# Tuning a minibinder against the anti-sigma-B factor antagonist

The surface we are looking at belongs to the anti-sigma-B factor antagonist of Staphylococcus epidermidis. It is mostly helical, with leucines, a valine and an isoleucine set among polar side chains, and its neighboring loops carry tyrosines and acidic residues. Our binder, 75 residues long, lays two helices across it.

Here is the target: MNLNIETITHDDFYEVKVGGELDVYTVPELEEVLVPMRQEGTHDVHVNLANVSYMDSTGLGLFVGTLKALNQNDKNLYILGVSERIGRLFDITGLKDLMHVNEGTEVE

And here is the starting binder: SPEAARQQRALNLLLELLQENNRGMREELARLEAQAKGPEDAAESKRKIEELMREGMARIRASFEEFWKREDAAQ

The predicted pose of the binder on its target:
Amino acid sequence: MNLNIETITHDDFYEVKVGGELDVYTVPELEEVLVPMRQEGTHDVHVNLANVSYMDSTGLGLFVGTLKALNQNDKNLYILGVSERIGRLFDITGLKDLMHVNEGTEVE
Amino acid sequence: SPEAARQQRALNLLLELLQENNRGMREELARLEAQAKGPEDAAESKRKIEELMREGMARIRASFEEFWKREDAAQ
């Protein structure tokens, strides 16, 4: 099962739109996109999860690793479009206190 | 800054805890898939992995709370 991944370069940030299920089998596909961005360290990164129907803790691990690398270059990670169901994973770990997670959680 | 250093230590710990939990979930998934005999077994395996994830996340949260208690006490 493949993810749908769209990357858009803006002046101040990269936008990464993700669709499908984000799990142990598909996370490597997203990681291949995020690693160059976080290693470069020149832009903030926005990851849009509005079309993600499922996420497990392997996705969380990818995002924490990405945030850590971006912070080393004074850049930020924004996770957007997070459903209430997926948002609970961020709540359980306390990640909402450590990273920017979605202001638009009303999307159903 | 001291606040940024605390945040990085927190992220390092969380990443380590997530990687350890995810390795265990991958191992259990591999065992369940090796034993699966049809689509019904596959669906049950997914539910069990989700339960293990929730239990693991609760343990990670508890460890993280203990981490912050230690950080606050060190100030």

The structures are computer models, and every effect on binding is predicted from them rather than measured. We make each mutant from the best binder so far, the working design, and compare the two. Mutations are always in the binder.

## 1. Position 62

Computationally, the binder carrying arginine in place of Ala62 binds comparably to the starting design. Neither side chain at this second-helix position keeps up a contact with the target, so the added charge appears to have no partner. We keep alanine.

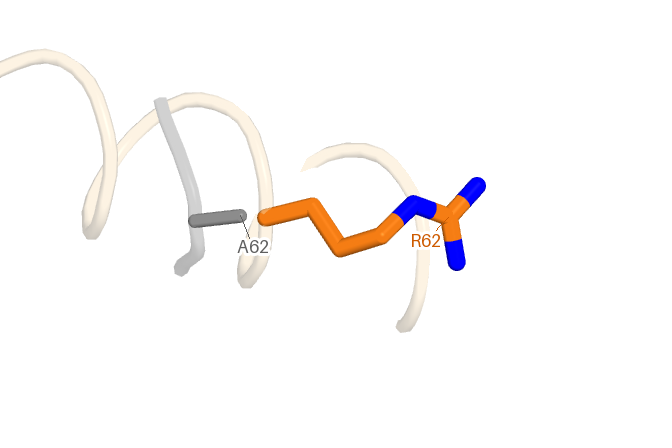
Arginine (orange) in place of Ala62 (gray), with no target residue near enough to appear in blue. These views use one predicted model apiece and draw its polar contacts as dashes; the text counts only contacts that most of the models share.

## 2. Position 11

The mutant with aspartate in place of Leu11 looks, in the models, like a far worse binder than the working design. Leu11, on the first helix, rests against the target's Leu67 and Leu98. The mutant cannot be placed reliably, but a likely problem is the cost of pulling a carboxylate out of water and into a greasy patch. Leucine stays.

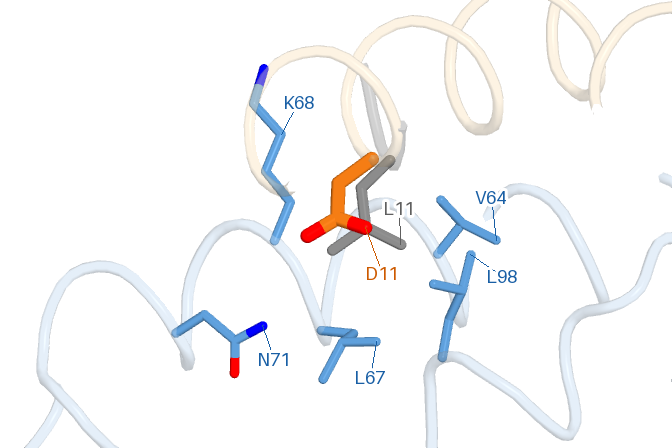
Aspartate in place of Leu11, overlaid on the earlier design's pose near the target's Val64, Leu67 and Leu98.

## 3. Position 14

The binder with asparagine in place of Leu14 is predicted to match the working design. This first-helix leucine touches the target's Val64, Thr93 and Leu95. Asparagine still meets Leu95 and hydrogen-bonds to the backbone of Thr93, while the binder's Met57 and Ile60 settle against that threonine. These gains may offset the lost nonpolar contact. We keep leucine.

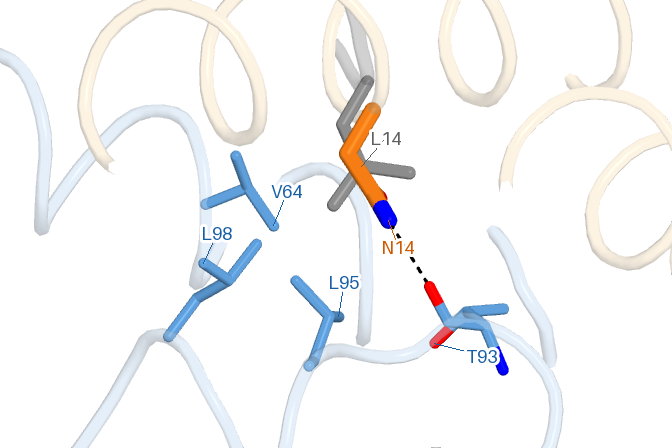
Asparagine in place of Leu14, among the target's Val64, Thr93, Leu95 and Leu98.

## 4. Position 8

Next comes histidine in place of Gln8, and predicted affinity is maintained. From the first helix, glutamine only grazes the target's Lys68, and histidine finds no lasting contact, so there seems little at stake. Glutamine remains.

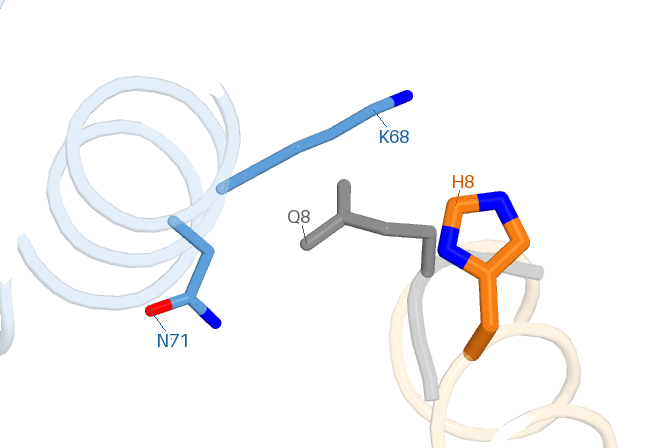
Histidine in place of Gln8, near the target's Lys68 and Asn71.

## 5. Position 22

Once histidine is introduced in place of Asn22, the design becomes a weaker binder in the models. This first-helix asparagine fits against the target's Ser57 and Thr58, hydrogen-bonding to the serine's side chain and backbone. We have no trustworthy pose for the mutant, though the ring may simply be too bulky here. We retain asparagine.

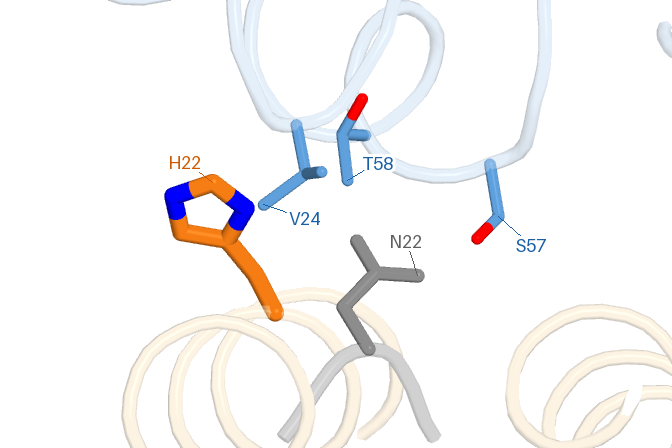
Histidine in place of Asn22, beside the target's Val24, Ser57 and Thr58.

## 6. Positions 11 and 50

If the binder takes on alanine in place of Leu11 and aspartate in place of Glu50, its engagement is expected to be impaired. Alanine probably cannot fill leucine's space against the target's Leu67 and Leu98, whereas Glu50, on the second helix, only brushes the target's Tyr54 and Arg85. That points toward position 11, but the pose is uncertain and the mutations come together. Neither is kept.

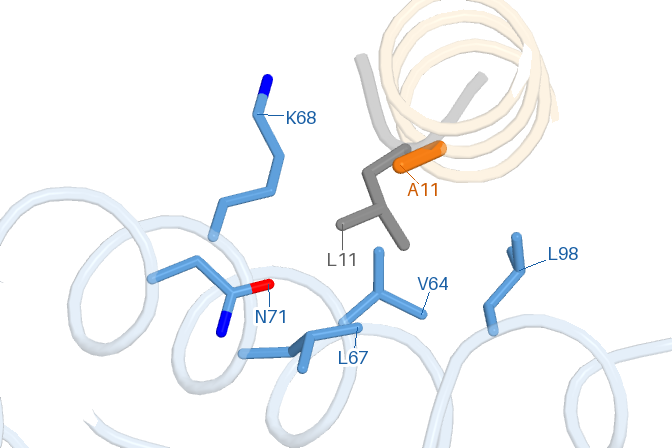
Alanine in place of Leu11, facing the target's Val64, Leu67 and Leu98.

## 7. Positions 7 and 61

Computationally, the binder carrying glutamate in place of Gln7 and tryptophan in place of Arg61 binds less favorably than the working design. Gln7, early in the first helix, skims the target's Leu98, and Arg61, on the second, leans on the target's Ile92. Either a charge near leucine or an oversized ring could be responsible, and without a dependable pose we cannot tell. Both are dropped.

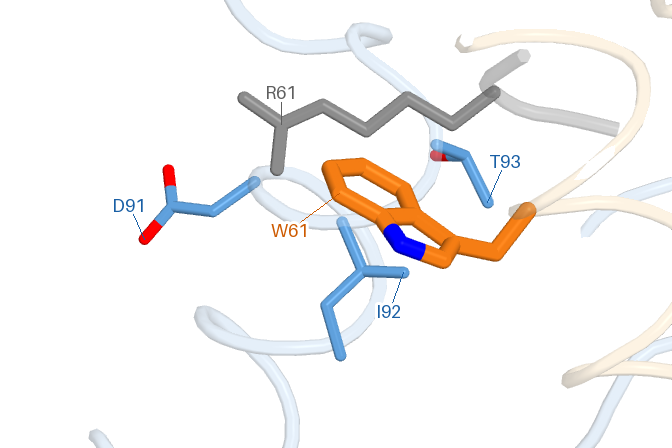
Tryptophan in place of Arg61, near the target's Asp91, Ile92 and Thr93.

## 8. Position 50

The mutant with arginine in place of Glu50 looks like a better binder in the predictions. Where glutamate hardly reaches the target, arginine lies against its Tyr54 and forms salt bridges with its Glu21 and Asp23. A long, positive side chain plausibly suits this acidic edge much better than another acid does. Contacts elsewhere shift too, some gained and some lost. Arg50 enters the working design.

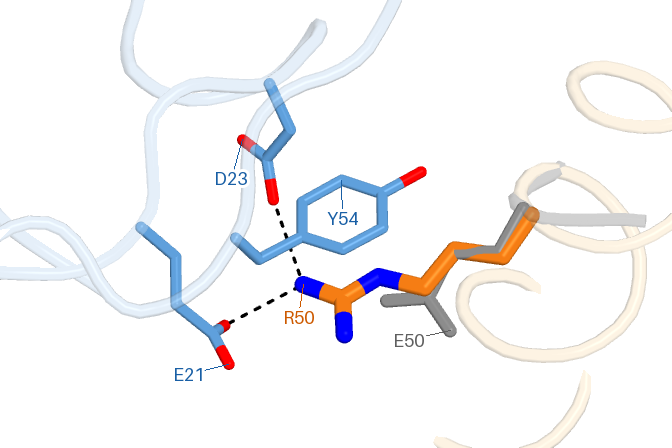
Arginine in place of Glu50, with the old binder overlaid on the new pose beside the target's Glu21, Asp23 and Tyr54.

## 9. Position 50

The binder with leucine in place of Arg50 is predicted to underperform the working design. The salt bridges vanish, and leucine makes only glancing contact with the target's Tyr54. This supports the idea that charge and reach matter here. Arginine stays.

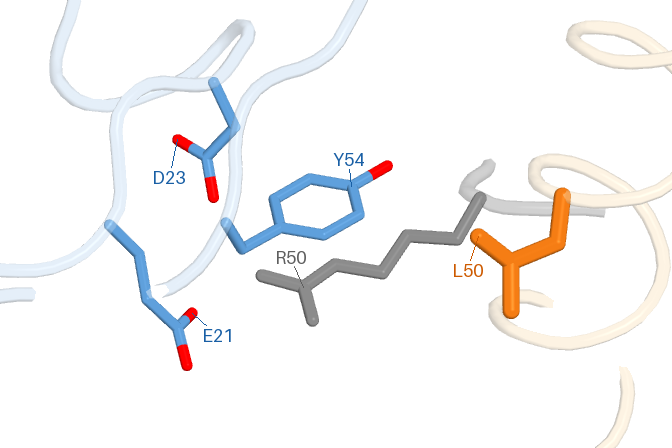
Leucine in place of Arg50, near the target's Glu21, Asp23 and Tyr54.

## 10. Positions 46 and 61

Now we have methionine in place of Lys46 and leucine in place of Arg61, and predicted affinity worsens. On the second helix, methionine preserves lysine's contact with the target's Tyr25 but loses its salt bridge to the target's Glu21. Leucine, like arginine, touches the target's Ile92. The missing bridge is the natural suspect, although this pair does not isolate it. We keep neither.

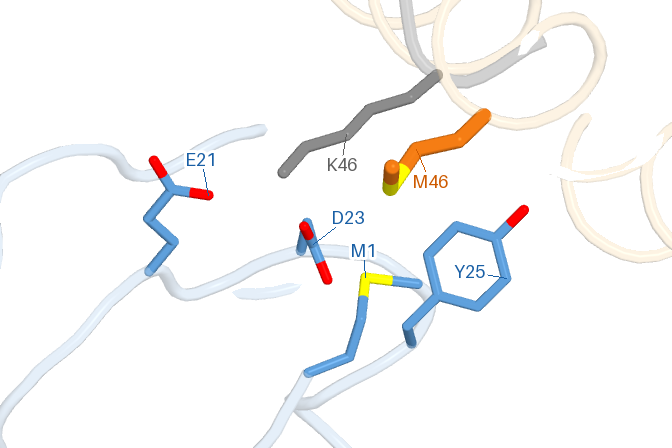
Methionine in place of Lys46, beside the target's Glu21, Asp23 and Tyr25.

## 11. Positions 45 and 53

Once we introduce isoleucine in place of Ser45 and asparagine in place of Met53, the design becomes a far tighter binder in the models. Both sit on the second helix. Position 45 just grazes the target's Tyr25, before and after. Asn53 keeps methionine's contact with the target's Asp56 and adds hydrogen bonds to the backbone and side chain of the target's Ser57. An amide satisfying those polar groups is an attractive explanation, though neither mutation is tested alone. Both go forward.

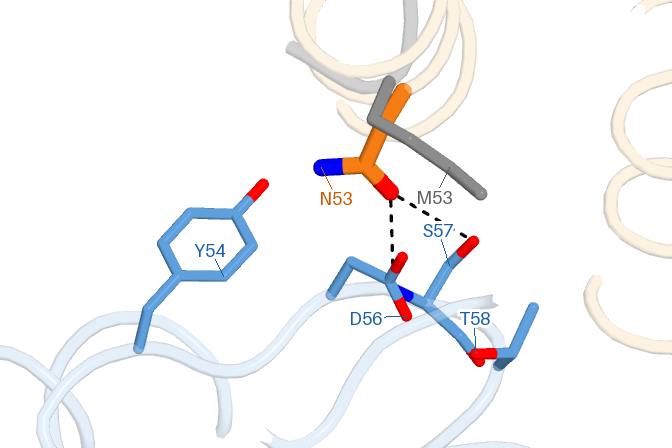
Asparagine in place of Met53, by the target's Tyr54, Asp56, Ser57 and Thr58.

## 12. Positions 11 and 57

If the binder takes on lysine in place of Leu11 and aspartate in place of Met57, its engagement is expected to be severely impaired. Leu11 now touches the target's Val64, Leu67, Lys68 and Leu98, of which lysine retains only Leu98. On the second helix, aspartate trades methionine's packing against the target's Ser57, Leu60 and Ile92 for a hydrogen bond to that serine, and the binder's Asn22 loses its own bonds to it. Charges seem poorly suited to these largely nonpolar spots, though we cannot divide the blame. Both are discarded.

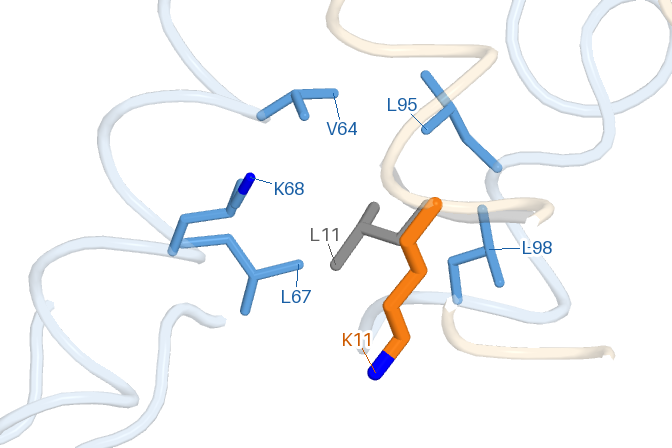
Lysine in place of Leu11, among the target's Val64, Leu67, Lys68 and Leu98.

## 13. Positions 15 and 64

Computationally, the binder carrying aspartate in place of Leu15 and leucine in place of Phe64 binds more favorably than the working design. On the first helix, aspartate preserves leucine's contacts with the target's Val64 and Lys68 and adds a salt bridge to the lysine. On the second, Leu64 meets the target's Thr93 as phenylalanine does. The binder's Arg50 loses its bridge to the target's Asp23. The new charge pair may explain the gain, but the smaller residue at 64 could contribute. We adopt both.

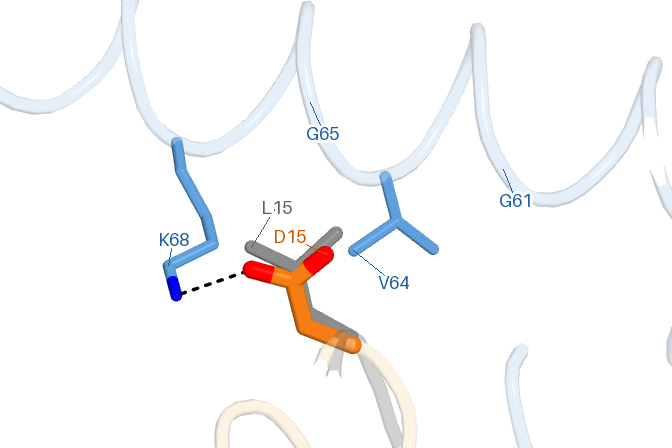
Aspartate in place of Leu15, near the target's Gly61, Val64, Gly65 and Lys68.

## 14. Positions 12 and 61

Next are aspartate in place of Asn12 and glutamine in place of Arg61, and predicted affinity holds steady. At position 12, on the first helix, a hydrogen bond to the target's Lys68 becomes a salt bridge, while Gln61 sits more fully against the target's Ile92. Perhaps the lysine, already paired with the binder's Asp15, gains little from another acid. The working design stands.

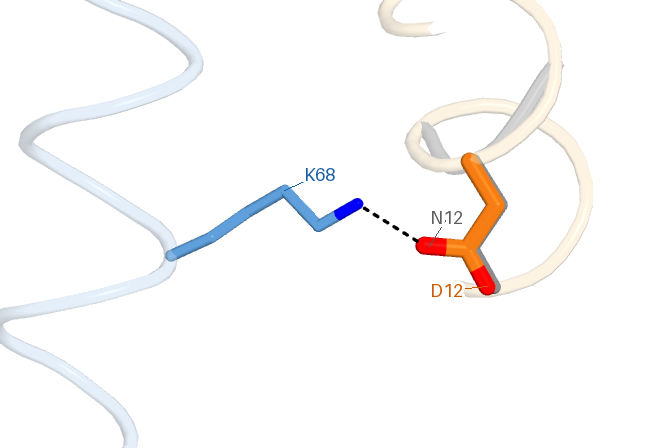
Aspartate in place of Asn12, beside the target's Lys68.

## 15. Positions 7 and 61

The mutant with asparagine in place of Gln7 and glutamine in place of Arg61 looks like neither a better nor a worse binder in the models. The shorter amide still reaches the target's Leu98, and Gln61 again rests on the target's Ile92. These look like small adjustments at the margin, and neither is carried forward.

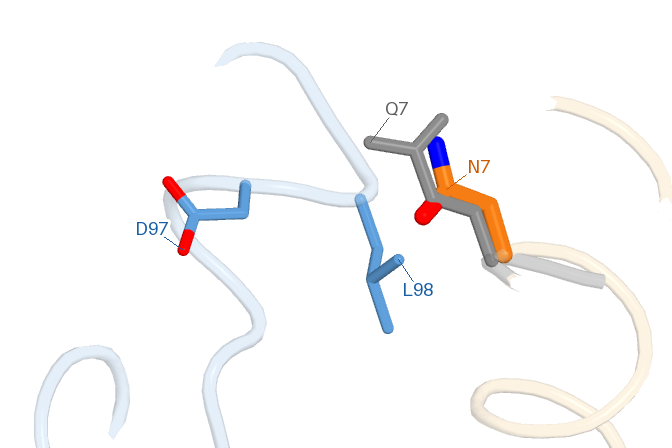
Asparagine in place of Gln7, near the target's Asp97 and Leu98.

## 16. Position 22

The binder with serine in place of Asn22 is predicted to match the working design. Serine gives up the hydrogen bonds to the target's Ser57 but stays against its Thr58, and the binder's Met25 picks up contacts with the target's Val24 and Thr58. A small residue may allow compensation that histidine does not. We keep asparagine.

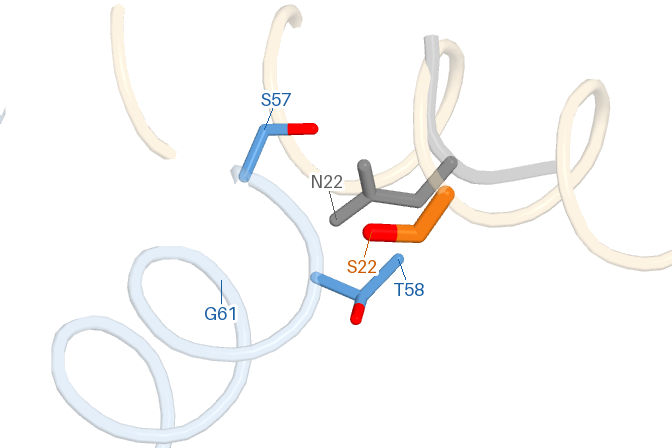
Serine in place of Asn22, by the target's Ser57, Thr58 and Gly61.

## 17. Positions 10 and 12

Once we introduce methionine in place of Ala10 and glutamine in place of Asn12, predicted binding is neither tighter nor weaker. On the first helix, alanine skims the target's Leu98, whereas methionine reaches its Gly94. Glutamine preserves the hydrogen bond to the target's Lys68. The binder's Met57 loses contact with the target's Ile92, so gain and loss may cancel. Neither mutation is kept.

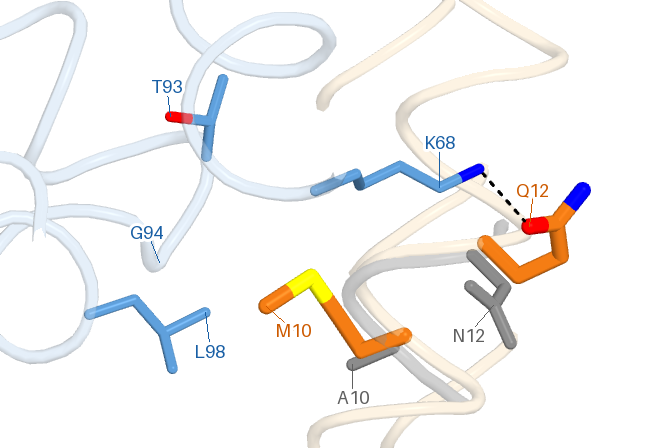
Methionine in place of Ala10 and glutamine in place of Asn12, with the target's Lys68, Thr93, Gly94 and Leu98.

## What this target wants

The best design overall is mutant 13, which carries Asp15, Ile45, Arg50, Asn53 and Leu64 and is predicted to bind far better than the start.

Here is its sequence: SPEAARQQRALNLLDELLQENNRGMREELARLEAQAKGPEDAAEIKRKIRELNREGMARIRASLEEFWKREDAAQ

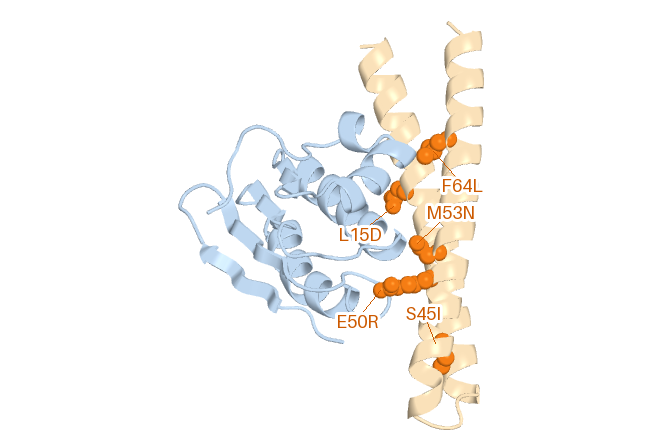
The final complex, with the target pale blue, the binder pale orange and the side chains that differ from the start as orange spheres.

The predictions favor a nonpolar core, with the binder's Leu11 against the target's Leu67 and Leu98, and its Met57 against the target's Leu60, Leu89 and Ile92. The binder's Leu18, never varied, covers the target's Leu60 and Gly61. Beside this core, they favor compact polar residues at binder positions 22 and 53, around the target's Ser57 and Thr58.

At the edges, they favor complementary charges: the binder's Arg50, and probably Lys46, toward the target's Glu21, and the binder's Asp15 toward the target's Lys68. Remember that Asn53 shares its evidence with Ile45, and Asp15 with Leu64.

On the binder, the predictions argue against charge at position 11, histidine at 22, and glutamate or leucine at 50. Paired mutations also suggest avoiding a very small residue at 11, an acid at 57 and large nonpolar residues at 61.